Editing a minibinder against a CENP-V/GFA domain-containing protein

The starting design is a helical minibinder of 65 residues, modelled with its second and third helices lying against its target, a CENP-V/GFA domain-containing protein.

Starting design: GSSDDEQLTEAEIEALVAEFPNEEGKSVFRRNARIYRRQGLTAREMRAIHSREKAYFEREVAAAQ

Target sequence: MSKTYSGSCHCGLIKFEVLADIDHLRECNCSICIRRGALNFRVPAENLTVLTPLENAVLYQWGSETAEDYFCPKCGILPFRKPSQLTKAEIEAGKIPFTGWAVNARCLSGLNISQIPIVKIDGASL

On binder helix 2, Val28, Arg31, Asn32 and Ile35 follow the target from Val50 to Asn56, a stretch that runs from a strand through a loop into a helix. Binder Gln39 reaches target Glu68 and Tyr70, and binder Leu41, in the connecting loop, rests on target Ala45. Helix 3 passes over target Glu46, Thr49 and Leu51, and its Arg59 pairs with target Glu17.

All structures and binding effects here come from computation, not measurement. Each candidate is made from, and compared with, the working design, meaning the best one so far.

1. What does Y36M, in helix 2, do to the starting design? Prediction: The effect is strongly negative. Binder Tyr36 only grazes target Val50, yet with methionine the binder has no reliable placement on the target. So small a contact does not explain the loss. The aromatic ring may instead support the binder's own fold, and it stays.

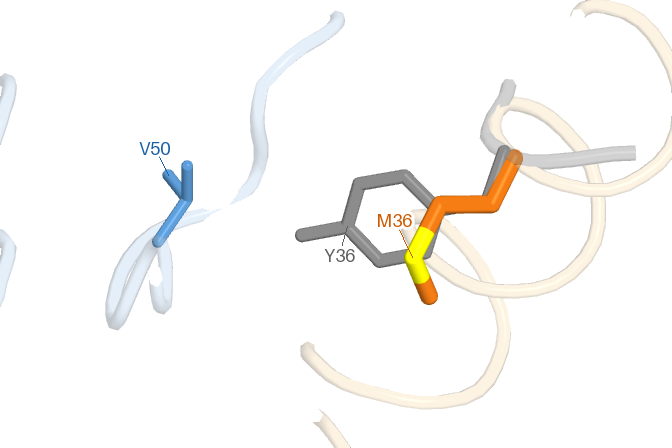
Y36M near target Val50, overlaid on the earlier pose, with the old side chain gray, the new one orange and target residues blue. Dashes in these pictures mark polar contacts in a single prediction; the text goes by what most predictions agree on, which may be fewer bonds.

2. How does F20L, in the loop before helix 2, fare? Prediction: It is expected to be helpful. Neither phenylalanine nor leucine keeps a contact with the target. Elsewhere, binder Arg44 loses its salt bridge to target Glu46, and binder Tyr56 its hydrogen bond to target Lys15. These changes do not account for a gain, though the smaller side chain might let the helices settle differently. Leu20 enters the working design.

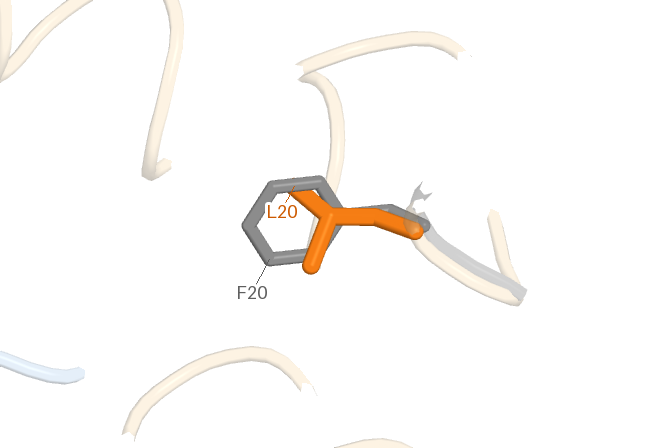
The F20L edit, with no target residue near enough to draw.

3. What follows from combining E19Q in helix 1 with L41M in the loop between helices 2 and 3? Prediction: The effect is positive. Binder position 19 loses a negative charge but has no lasting target contact in either form. Binder Leu41 rests on target Ala45, while the longer, more flexible methionine also reaches target Glu46. That reach may help, but the two edits cannot be credited separately. Both are carried forward.

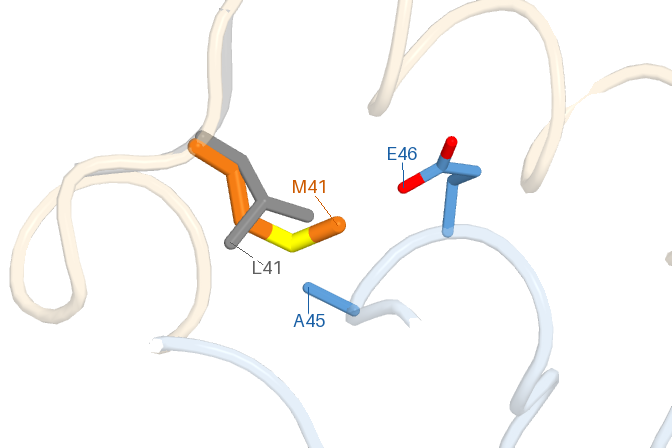
L41M beside target Ala45 and Glu46.

4. Suppose helix 3 takes both E45Q and F57S: what happens? Prediction: The pair is expected to be very harmful. In the working design, binder Glu45 lies against target Glu46 despite their like charges, and binder Phe57 brushes target Leu51. The candidate has no dependable bound arrangement. Glutamine should ease the repulsion, so one suspicion is that small, polar serine removes packing the binder needs, although neither edit is tested alone. Both are dropped.

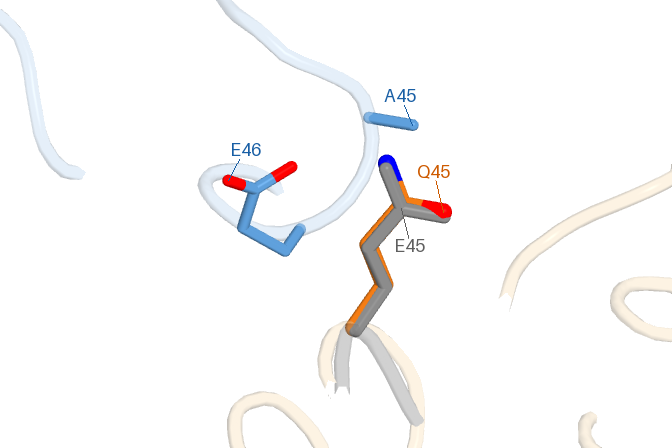
E45Q overlaid on the earlier pose, with target Ala45 and Glu46.

5. What is the effect of L20F, which restores the original loop residue? Prediction: It is negative. Binder position 20 again holds no steady target contact, and the candidate falls behind even though binder Glu53 gains packing against target Thr49. This agrees with candidate 2 and suggests an indirect benefit from leucine in this setting. The working design keeps Leu20.

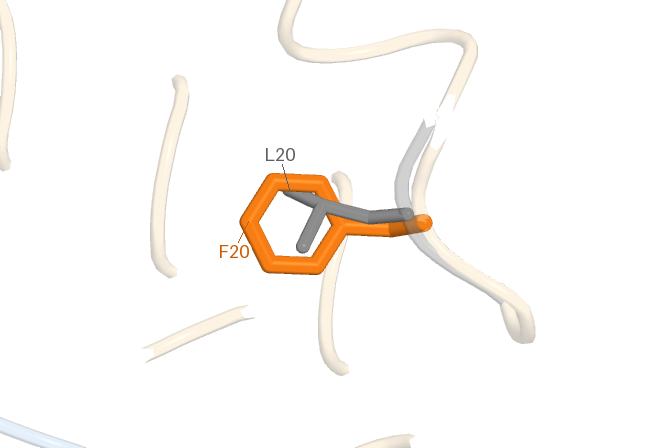
The L20F edit, with no target residue within drawing range.

6. How does E53L, in helix 3, compare with the working design? Prediction: The edit is modelled as helpful. Binder Glu53 makes only glancing contact with target Thr49 and Leu51, whereas leucine nestles against both. The threonine's methyl group and the leucine side chain offer a nonpolar patch, which probably suits a hydrocarbon better than a carboxylate that is costly to take out of water. Leu53 is adopted.

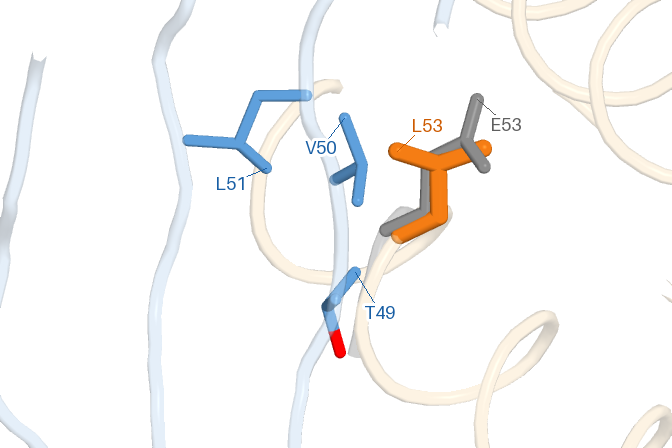
E53L facing target Thr49, Val50 and Leu51.

7. What comes of E12D in helix 1 together with the loop edit M41E? Prediction: Their joint effect is negative. Binder position 12 has no stable target contact with either acid. At binder position 41, glutamate keeps methionine's contact with target Ala45 and adds a salt bridge to target Lys82, which is not enough to carry the pair. The bridge may not repay the water it displaces, or aspartate, a poorer helix former, may unsettle helix 1. Neither edit is kept.

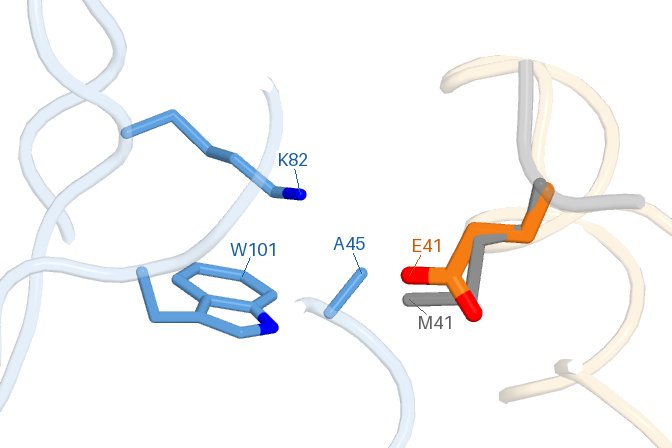
M41E with target Ala45, Lys82 and Trp101.

8. What does the charge reversal E45R do in helix 3? Prediction: It is computed to be harmful. Binder Glu45 sits against the like-charged target Glu46, and arginine preserves that packing while forming a salt bridge. The contacts therefore look better and leave the result unexplained. Perhaps the glutamate serves the binder itself, balancing nearby arginines. Glu45 remains.

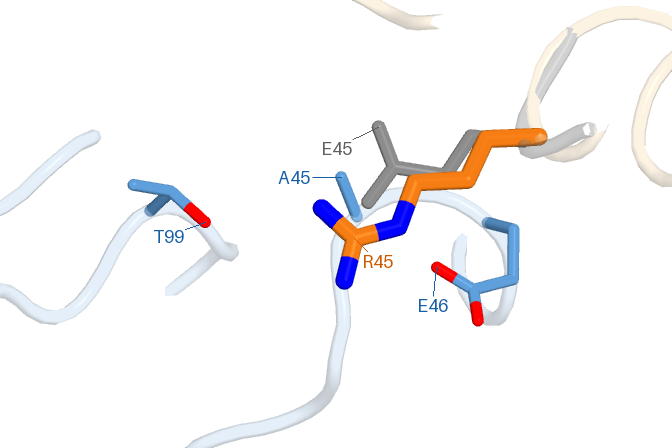
E45R with target Ala45, Glu46 and Thr99.

9. How does the design respond to Y36F in helix 2 plus R52M in helix 3? Prediction: The effect is heavily negative. Before the edits, binder Tyr36 skims target Val50, while binder Arg52 hydrogen bonds to the backbone of target Glu46 and leans on target Thr49. Afterwards, the complex cannot be modelled with confidence. Each edit removes a group able to donate hydrogen bonds, and either loss could be responsible. Both are set aside.

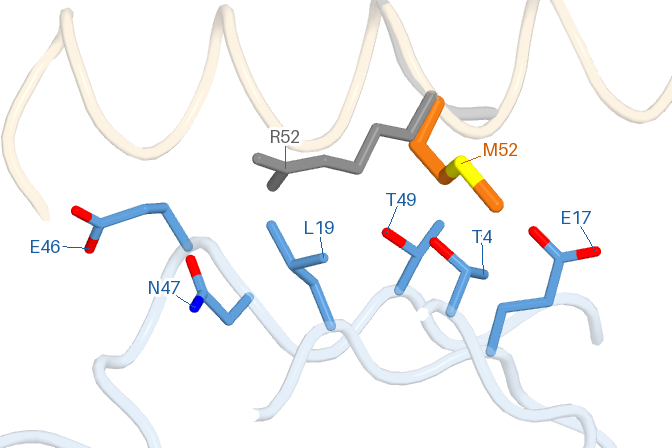
R52M overlaid on the earlier pose, with target residues including Glu46, Asn47 and Thr49.

10. What happens with N32Q in helix 2 and R59K in helix 3? Prediction: Together they are expected to be severely harmful. Binder Asn32 hydrogen bonds to the backbone of target Val50, Thr52 and Leu54, and binder Arg59 forms a salt bridge with target Glu17. Both edits conserve chemical character, yet the candidate's position on the target becomes uncertain. Backbone bonds demand precise geometry, so glutamine's extra carbon is a plausible cause, though the shorter lysine may contribute. The working design is unchanged.

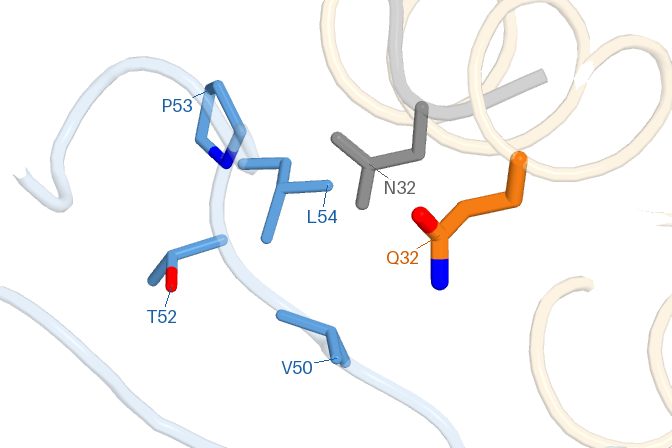
N32Q beside target Val50, Thr52, Pro53 and Leu54.

11. What does R52L do as a single edit in helix 3? Prediction: It has a large negative effect. A leucine side chain cannot reproduce the hydrogen bond from binder Arg52 to the backbone of target Glu46, and no trustworthy pose remains to show whether it meets target Thr49. This result isolates position 52 and, consistent with candidate 9, suggests that it needs a long hydrogen bond donor. Arg52 stays.

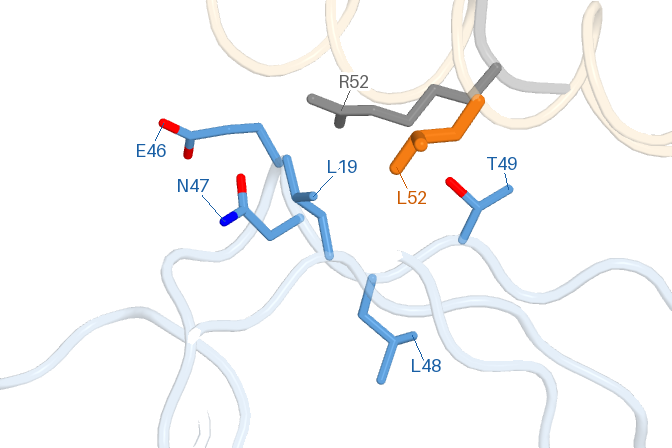
R52L with target Leu19, Glu46, Asn47, Leu48 and Thr49.

12. How does R31L, in helix 2, turn out? Prediction: It is expected to be harmless, with no real gain. Binder Arg31 lies along target Pro53 and Glu55 and makes a salt bridge with the latter. Leucine gives up the bridge but still covers both residues, suggesting that this charge pair adds little overall. The working design retains Arg31.

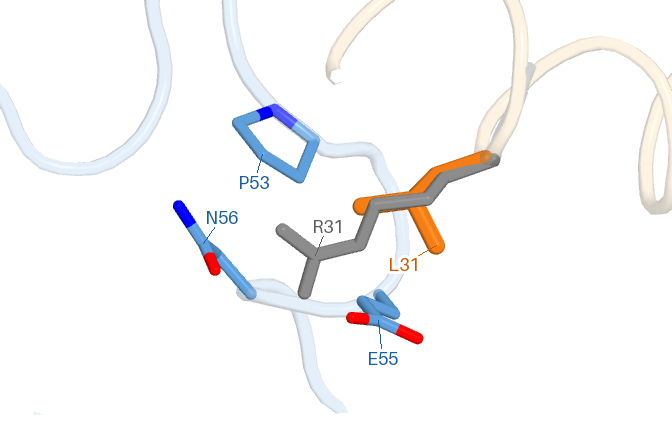
R31L next to target Pro53, Glu55 and Asn56.

13. What results when Y56F removes a hydroxyl group from helix 3? Prediction: The effect is neutral. Binder Tyr56 rests against target Leu51, and phenylalanine does the same. The ring they share appears sufficient for this nonpolar contact, with little role for the hydroxyl. The edit is not taken up.

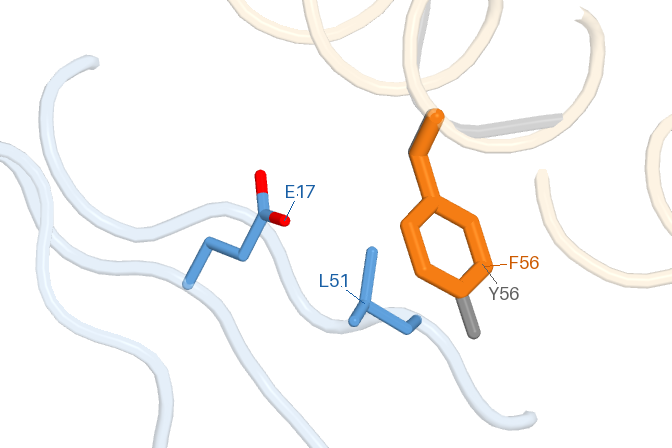
Y56F with target Glu17 and Leu51.

14. What if helix 2 carries both N32Y and R38K? Prediction: The combination is computed to be very harmful. In the working design, binder Asn32 bonds to the target backbone and fits against target Pro53 and Leu54. Binder Arg38 makes a salt bridge with target Glu68 and a hydrogen bond with target Tyr70. The candidate finds no convincing way to sit. As in candidate 10, a larger residue may not fit the asparagine's place, but a second edit again prevents firm attribution. Both are discarded.

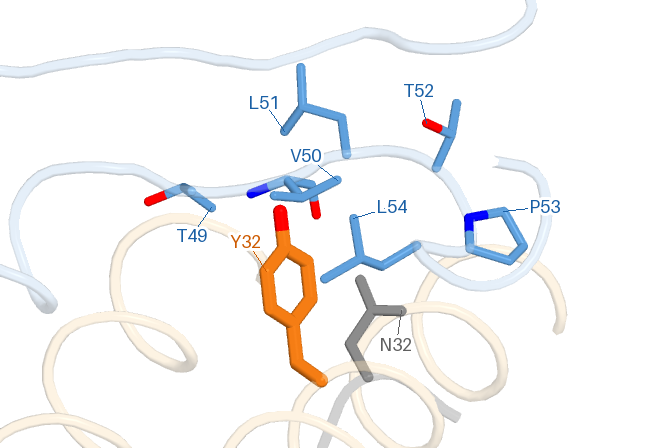
N32Y overlaid on the earlier pose, along target Thr49 through Leu54.

15. What is the outcome of R44K, early in helix 3? Prediction: The edit is modelled as harmless. In the current working design, binder Arg44 again has a salt bridge to target Glu46, while lysine holds no persistent target contact. Since the candidate comes out about level, that bridge seems dispensable. With no advantage to lysine, Arg44 is kept.

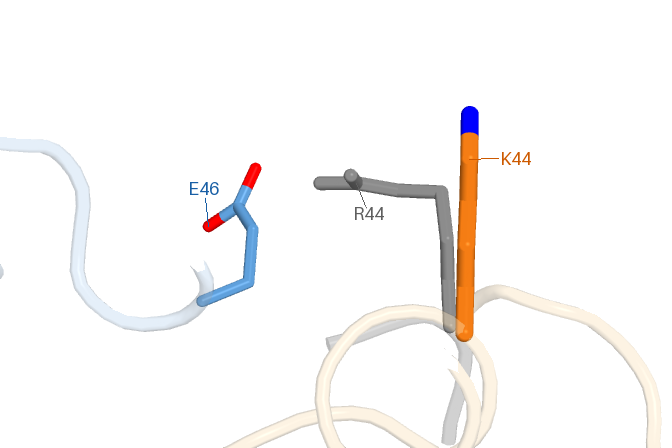
R44K near target Glu46.

16. How do I35Y in helix 2 and I49V in helix 3 fare together? Prediction: Their net effect is neutral. At binder position 35, tyrosine keeps isoleucine's contacts with target Leu54 and Glu55 and extends to target Tyr70. At binder position 49, valine stays on target Glu46 and adds target Thr49. Binder Tyr36 also comes against target Leu54. The added contacts may be of little value, or the edits may offset each other. Neither is carried forward.

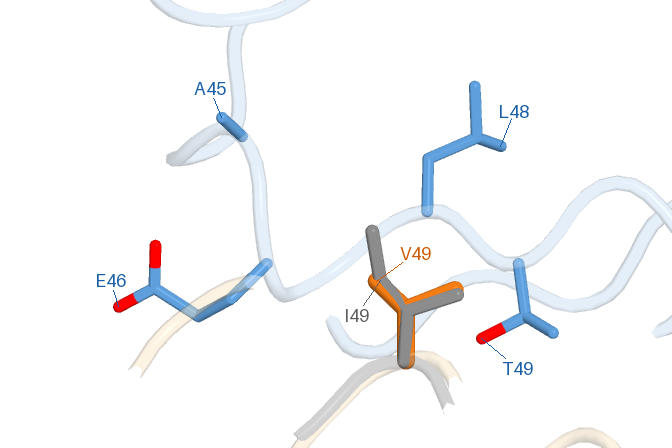
I49V with target Ala45, Glu46, Leu48 and Thr49.

17. What do the two loop edits L20F and M41D do in combination? Prediction: The pair is expected to be harmless. Binder position 20 still lacks a steady target contact. Where binder Met41 sits on target Ala45, the shorter aspartate only brushes target Ala45 and Lys82. Because L20F alone is unfavorable in candidate 5, aspartate may compensate, or the preference at position 20 may depend on the rest of the sequence. The contacts do not settle this, and Leu20 and Met41 stay.

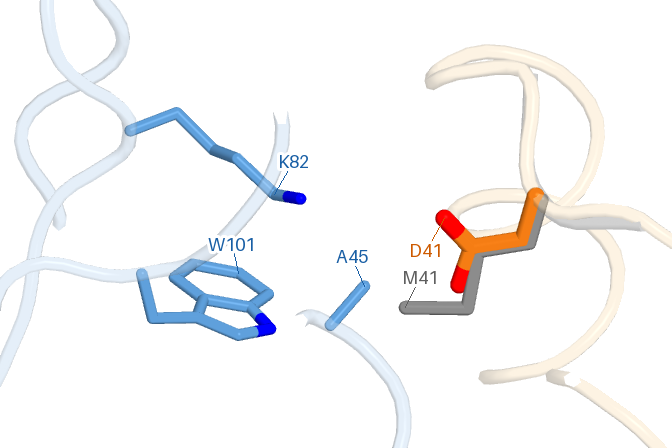
M41D with target Ala45, Lys82 and Trp101.

18. What follows from R31Q in helix 2 with A48I in helix 3? Prediction: There is essentially no effect. Binder Gln31 keeps arginine's contact with target Pro53 but loses both the packing and the salt bridge with target Glu55. Binder Ile48 presses against target Glu46, which alanine hardly reaches. A loss and a gain may cancel, or both may be minor. The working design stands.

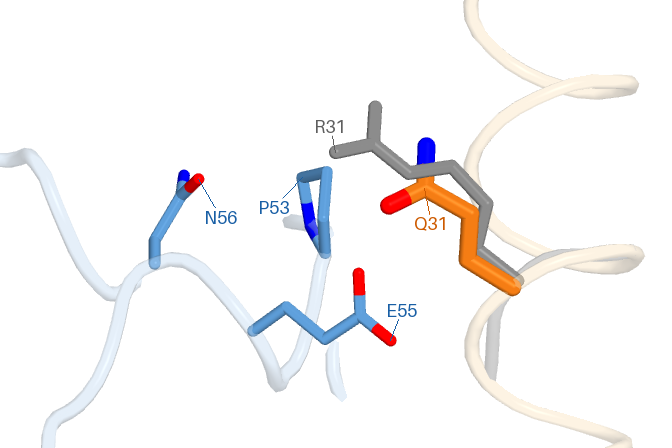
R31Q beside target Pro53, Glu55 and Asn56.

19. How does the design take R44H, in helix 3? Prediction: The edit is computed to be harmless, though no improvement. Histidine is shorter than arginine and mostly uncharged at neutral pH, and it gives up the salt bridge to target Glu46 without settling on another target partner. Together with candidate 15, this points to a tolerant position. Arg44 remains.

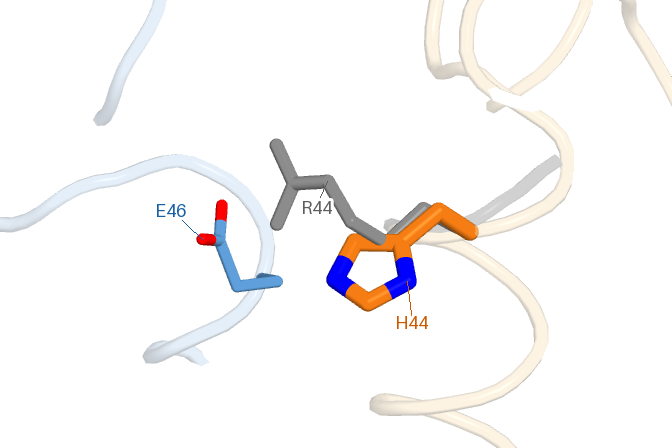
R44H near target Glu46.

The best design overall is candidate 6, which carries E19Q, F20L, L41M and E53L. It is predicted to be a far better binder than the starting design, and its interface is modelled with confidence.

Final design: GSSDDEQLTEAEIEALVAQLPNEEGKSVFRRNARIYRRQGMTAREMRAIHSRLKAYFEREVAAAQ

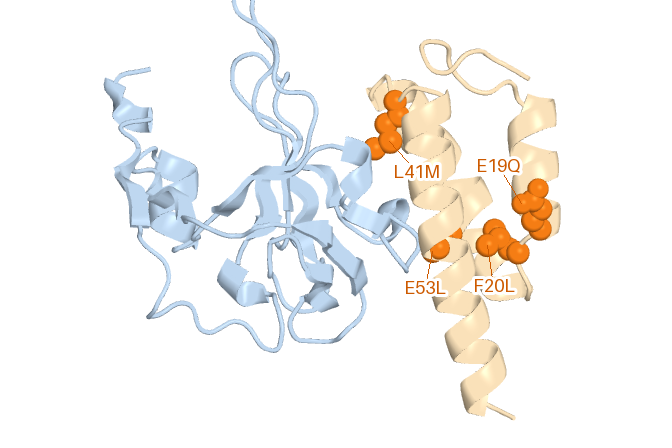
The whole final complex, with the target pale blue, the binder pale orange and side chains that differ from the start as orange spheres.

Against this target, the predictions favor a binder that combines hydrogen bonds to the target backbone with nonpolar packing. The clearest evidence is for the long donor Arg52, which reaches the backbone of target Glu46, and for hydrophobic Leu53 over target Thr49 and Leu51. The binder's compact Asn32, bonded to the backbone of target Val50, Thr52 and Leu54, also appears central, although it is edited only in pairs. Binder Tyr36 is favored despite its slight contact, and Leu20 seems to help indirectly in at least some settings.

Binder Val28, Arg38, Gln39 and Arg59 add to the modelled interface, but their individual worth is untested, and the benefit of Met41 is not separated from that of Gln19. The predictions allow leucine at binder position 31, lysine or histidine at 44, and phenylalanine at 56.

They weigh against a nonpolar replacement for binder Arg52, methionine at 36 and, less certainly, a larger residue at 32 or serine at 57. They also give little reason to pursue salt bridges for their own sake: the candidates that add one from binder position 41 or 45 are predicted to be worse, while losing one from position 31 or 44 is predicted to be harmless.